Client: What is the target, and where does the binder sit?

Consultant: It is a deazaflavin-dependent oxidoreductase of the nitroreductase family, from Reticulibacter mediterranei. The site spans a helix near its N-terminus and neighbouring loops and strands. All structures and outcomes here are computed predictions, not measurements.

Client: Here is the target sequence: MTKTFHMTSGMKIGTAILTALLRAGFPLGPLTLLSVRGRKSGKVYTTPVALVEQDGRSFLVAAFGVVNWVKNIRAAGQVWLMRGWHTESMGVVELEAREAAPILKRFLQSFQRVPFIPPYFDVTPKSSLADFEREAMHHPVFCLVSTKVMQE

And the starting design, a 71-residue minibinder: QDPIEDALIYFANSNSEGDPTPEERAIVEAVEASARAVADSGLVTEETIEIFIELAVAISFAYERRRRRRQ

Computed backbone of the complex, before any changes:
Amino acid sequence: MTKTFHMTSGMKIGTAILTALLRAGFPLGPLTLLSVRGRKSGKVYTTPVALVEQDGRSFLVAAFGVVNWVKNIRAAGQVWLMRGWHTESMGVVELEAREAAPILKRFLQSFQRVPFIPPYFDVTPKSSLADFEREAMHHPVFCLVSTKVMQE
Amino acid sequence: QDPIEDALIYFANSNSEGDPTPEERAIVEAVEASARAVADSGLVTEETIEIFIELAVAISFAYERRRRRRQ
Repeated sequence: MTKTFHMTSGMKIGTAILTALLRAGFPLGPLTLLSVRGRKSGKVYTTPVALVEQDGRSFLVAAFGVVNWVKNIRAAGQVWLMRGWHTESMGVVELEAREAAPILKRFLQSFQRVPFIPPYFDVTPKSSLADFEREAMHHPVFCLVSTKVMQE
Repeated sequence: QDPIEDALIYFANSNSEGDPTPEERAIVEAVEASARAVADSGLVTEETIEIFIELAVAISFAYERRRRRRQ
């Protein structure tokens, strides 16, 4: 049984500070700002994200499970990314478990040493892809696609 | 192993839709103002980046300690 995500006050203020730093022009490693329209409010919410890159494609991994940004992305089908000096609208395609498994494995390989990440996973980087297929049920993975070629 | 990068990933992907309290807003605004002043002075460097990340982590952990105490 994996840990259930609960937003804490520390995470809330830490995330807000990182967003402010990125807006002020500080590069923060692999982080970029993702914006998505809220499914209930219609407001645009902005959060820092770390994309997974593989084979020239960019992916979002729900490390903490189906949290609010995941629900908003599923409803909106599109996001905005601030990459460098550009804000780009991107379509979003949710991967099925078989396609998500190798991406989820790459995510965990990259971030297993972040002590707050492993408790949310029932697999390790050494687990089989079949194990990751089962794990993907709890960790949605989205492929970011150009709006010019996005499948509706 | 970069502990700063690990902290960044922890805060990423966690999105909060709740409004900040007045205290939280004031703290975030003070940090943002400081970061903008550093950036406007042309002093965005590896060292200043690390300083601001460490500040974010320290503030986050201070709030986590308050939560655990159930204040």

Up, down or flat: how does the binder mutant A56->D affect predicted binding?

Consultant: Down, by a lot. A56, in the binder's third helix, rests against the target's I17. With aspartate, no reliable complex is predicted, probably because a charge is costly to bury against a hydrophobic side chain.

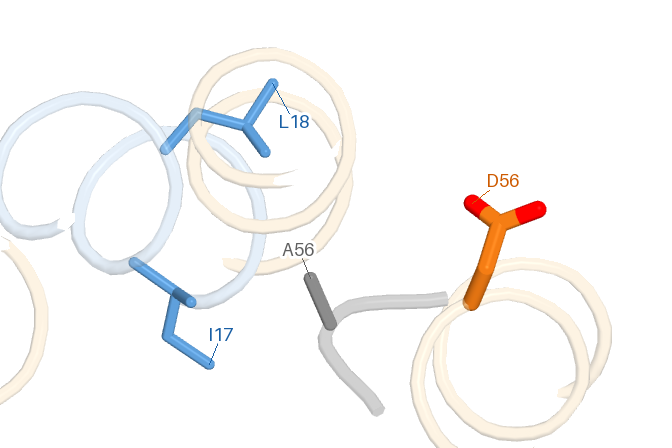
A56->D laid onto the earlier pose near target I17 and L18, with the old side chain gray, the new one orange and target residues blue. Each close-up shows one of several predicted models, with close polar atoms joined by dashes; the text goes by what most predictions agree on, which may be fewer bonds.

Client: Would R36->D be a stronger or weaker candidate?

Consultant: Weaker, the prediction suggests. R36, in the second helix, only grazes the target's R23 and A24, and aspartate grazes just A24. Such faint contacts don't explain the drop.

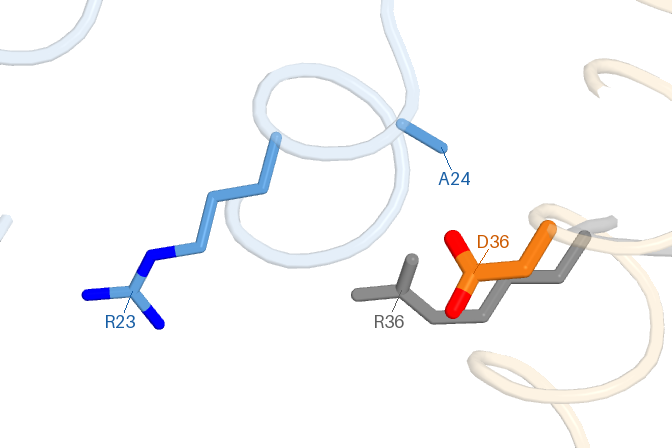
R36->D beside target R23 and A24.

Client: Is binding increased, decreased or unchanged by I59->V?

Consultant: Essentially unchanged, as modelled. Valine at this third-helix position still meets the target's I13 and I17, so a slightly smaller branched hydrophobe seems sufficient. The starting design stays the best so far.

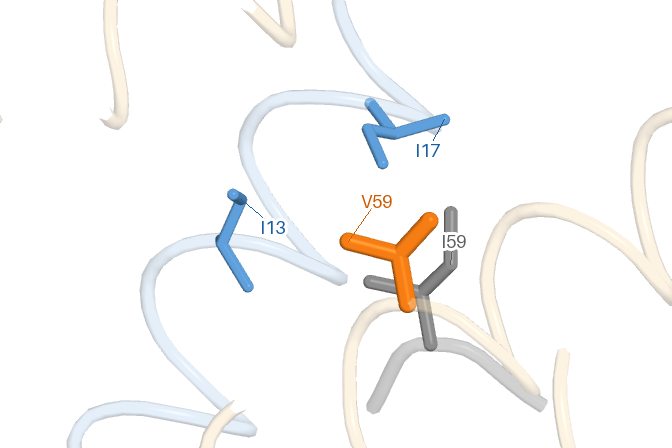
I59->V beside target I13 and I17.

Client: Does E17->L lose or gain affinity?

Consultant: Neither, by prediction. The binder's E17, in the loop after the first helix, lies against the target's Y45 and N68 and hydrogen-bonds to N72. Leucine keeps the packing without the bond, so that bond appears dispensable. Glutamate stays.

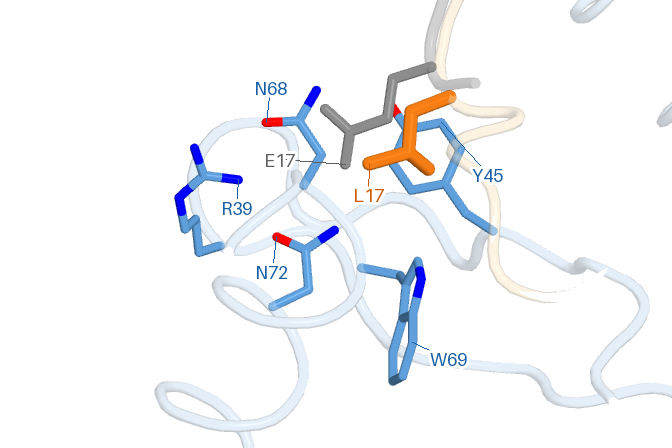
E17->L among target Y45, N68 and N72.

Client: What would you expect Y10->F to do to binding strength?

Consultant: Probably nothing. Either ring at this first-helix position contacts the target's M11 and F116, suggesting the hydroxyl adds little. Tyrosine is retained.

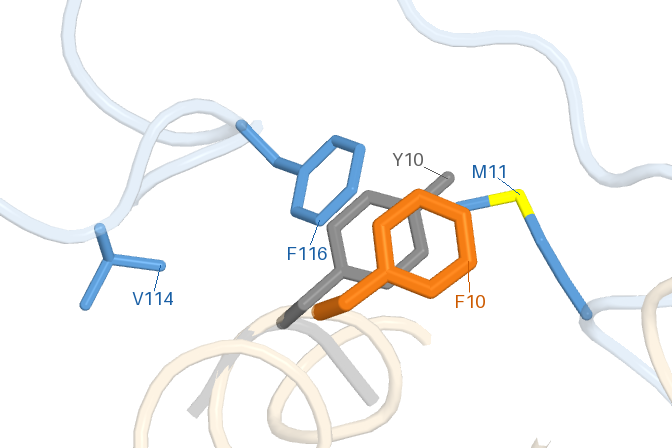
Y10->F beside target M11 and F116.

Client: Does A56->K gain or lose affinity?

Consultant: It is predicted to lose a great deal. Alanine's contact with target I17 gives way to no credible arrangement at all. With both charges faring badly, this spot likely needs something small and nonpolar, though size and charge aren't tested separately.

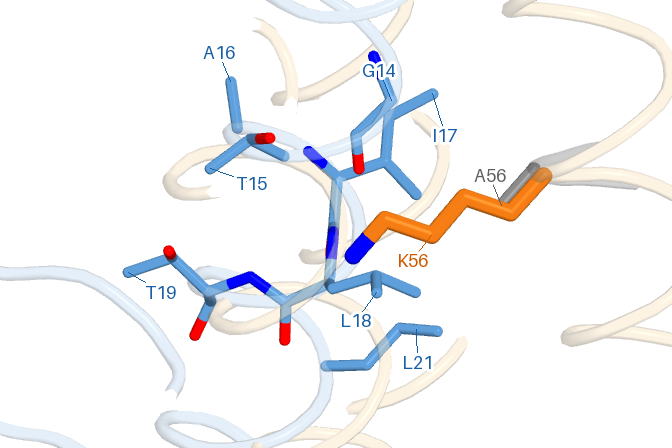
A56->K laid onto the earlier pose near target G14, I17, L18 and L21.

Client: Up, down or flat for N15->M?

Consultant: Up, in the prediction, making it the best design so far. The binder's loop residue N15 touches the target's T47 and W69. Methionine keeps both and reaches V36 and Y45, so its long, flexible, nonpolar side chain plausibly fills this patch better. The gain comes despite binder S14 losing a hydrogen bond to target T15.

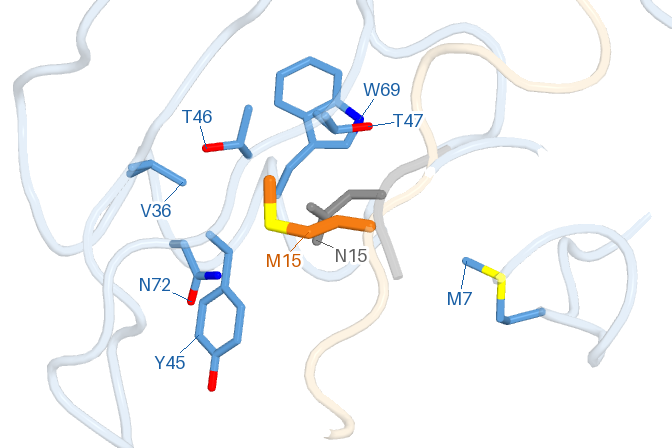
N15->M among target V36, Y45, T47 and W69.

Client: On that background, is D6->N stronger or weaker?

Consultant: Stronger, as computed, so it is carried forward with M15. Aspartate in the first helix touches the target's V114 and P115, while asparagine touches only V114. The contacts don't account for the gain, though shedding a charge beside nonpolar residues might help.

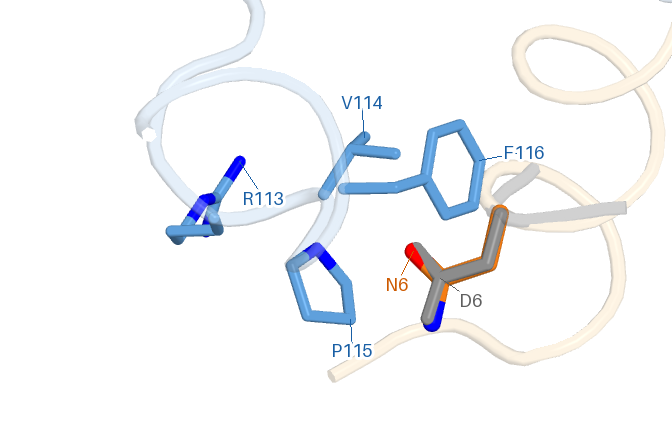
D6->N beside target V114 and P115.

Client: How would you classify the effect of M15->I?

Consultant: Predicted binding is decreased. Isoleucine holds the target's Y45, T47 and W69 but no longer reaches V36, presumably because it is shorter.

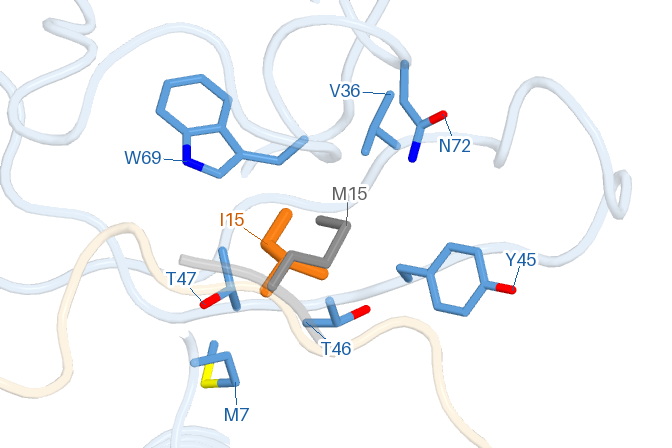
M15->I among target V36, Y45, T47 and W69.

Client: Does E24->D lose or gain against the best design so far?

Consultant: It loses modelled affinity. E24, in the second helix, touches the target's K12 and I13 and forms a salt bridge with K12. Aspartate retains only I13, and the backbone hydrogen bond between binder D19 and K12 also goes. The charge is the same, so reach seems to matter.

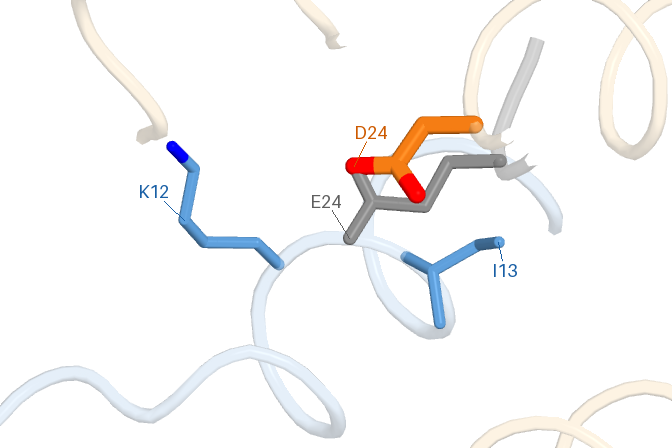
E24->D beside target K12 and I13.

Client: What do you expect from L8->S/V28->M?

Consultant: It should weaken binding greatly. L8, in the first helix, nestles against the target's L28 and L31, whereas serine merely brushes L18 and L31. In the second helix, methionine meets target A16 as valine did. Lost hydrophobic packing at position 8 is a plausible cause, but neither replacement is tested alone.

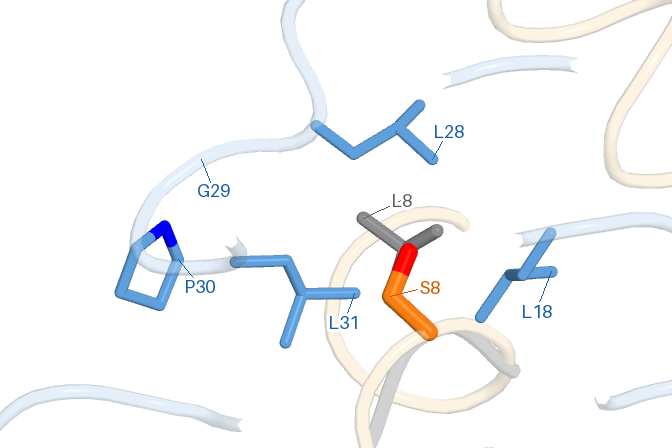
L8->S near target L18, L28 and L31.

Client: Tell me whether M15->L gains or loses affinity.

Consultant: It loses, according to the prediction. Like isoleucine, leucine contacts the target's Y45, T47 and W69 but misses V36. Of the residues tried here, only methionine reaches V36, which suggests that length counts as well as hydrophobicity.

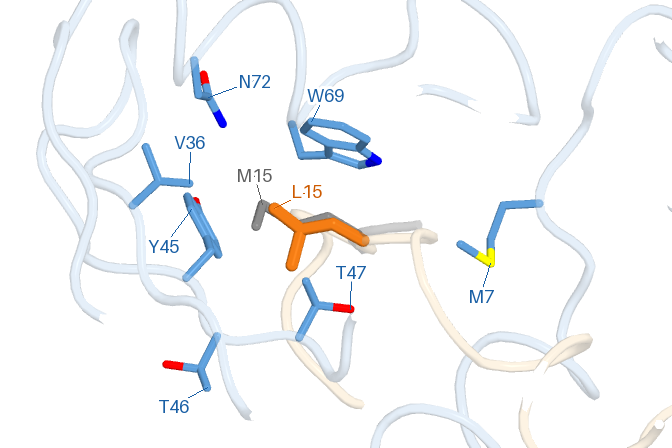
M15->L among target V36, Y45, T47 and W69.

Client: Up, down or flat for A35->V?

Consultant: Sharply down, as modelled. A35, in the second helix, sits against the target's F26. Valine touches L21 instead, and contacts shift elsewhere, with binder D19 and E24 losing interactions with target K12. The extra bulk may push the helix out of place.

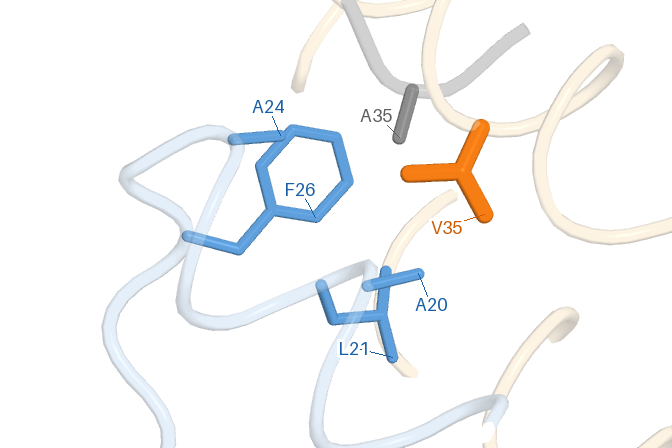
A35->V near target L21 and F26.

Client: Would S14->I/G18->E be stronger or weaker?

Consultant: Stronger, the prediction indicates, and it becomes the best design so far. Both positions lie in the binder's loop. Serine touches the target's F5, and isoleucine adds M7, M11, T15 and F64 while preserving the backbone hydrogen bond to T47. Glycine hardly meets target K12, whereas glutamate forms a salt bridge with it. Filling a largely hydrophobic hollow and pairing a charge could both help, and the credit can't be divided.

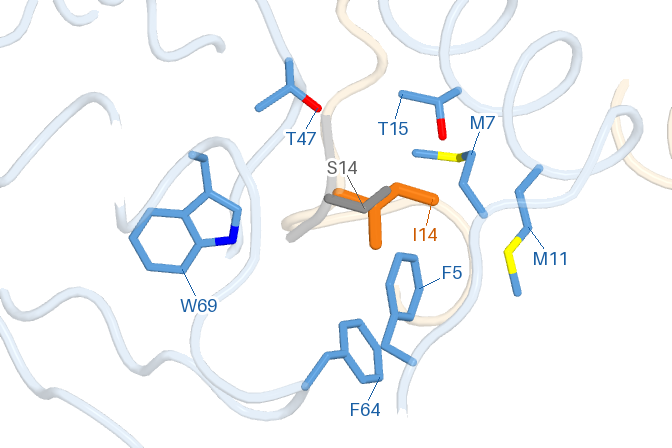
S14->I among target F5, M7, M11, T15 and F64.

Client: Increased, decreased or unchanged with A35->Q?

Consultant: Predicted binding is greatly decreased. Where alanine fits against target F26, glutamine yields no trustworthy complex. Since nonpolar valine also fares badly, limited room is the likeliest shared explanation.

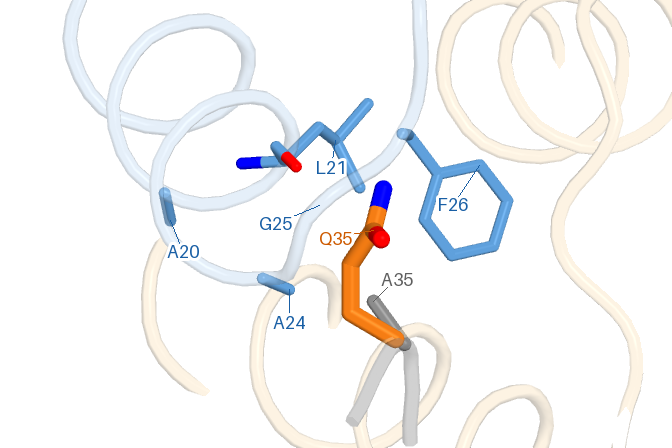
A35->Q laid onto the earlier pose near target L21, A24 and F26.

Client: Does S16->A lose or gain affinity?

Consultant: Neither, as computed. Both small residues at this loop position touch the target's K12, so the hydroxyl appears unimportant. Serine stays.

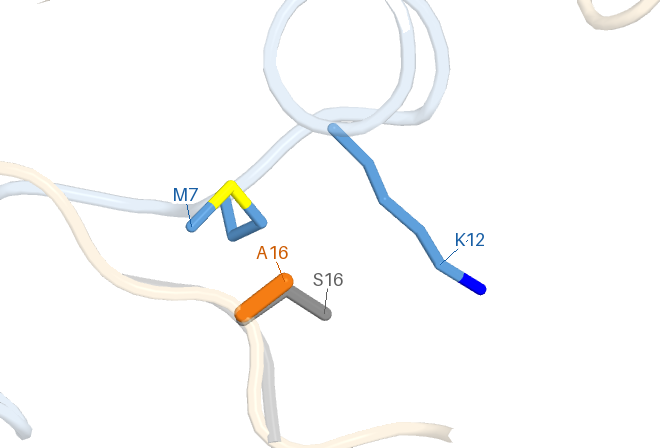
S16->A near target M7 and K12.

Client: Which design is best overall?

Consultant: The one carrying D6->N/S14->I/N15->M/G18->E. It is predicted to bind far better than the start, with a confidently modelled interface.

Its sequence is: QDPIENALIYFANIMSEEDPTPEERAIVEAVEASARAVADSGLVTEETIEIFIELAVAISFAYERRRRRRQ

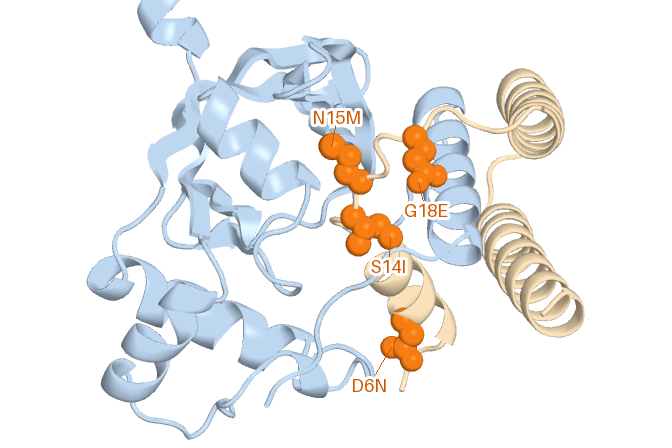
The final complex, with the target pale blue, the binder pale orange and side chains that differ from the start as orange spheres.

Client: So what does this target want from a binder?

Consultant: The predictions favor a loop with a long, flexible hydrophobe at binder position 15, where methionine spans the target's V36, Y45, T47 and W69. They favor I14, against target F5, M7, M11 and F64, together with E18, although these are supported only as a pair. Target K12 pairs with binder E18 and E24, and position 24 seems to need glutamate's length.

Along the helices, the predictions favor alanine at binder positions 35 and 56, facing target F26 and I17, and asparagine over aspartate at 6. Keeping R36 is favored, as is L8 against target L28 and L31, though the evidence for L8 comes from a double mutant. Positions 10, 16, 17 and 59 tolerate the replacements tried. The things to avoid are extra bulk at 35, charge at 56, shorter side chains at 15 and 24, and aspartate at 36.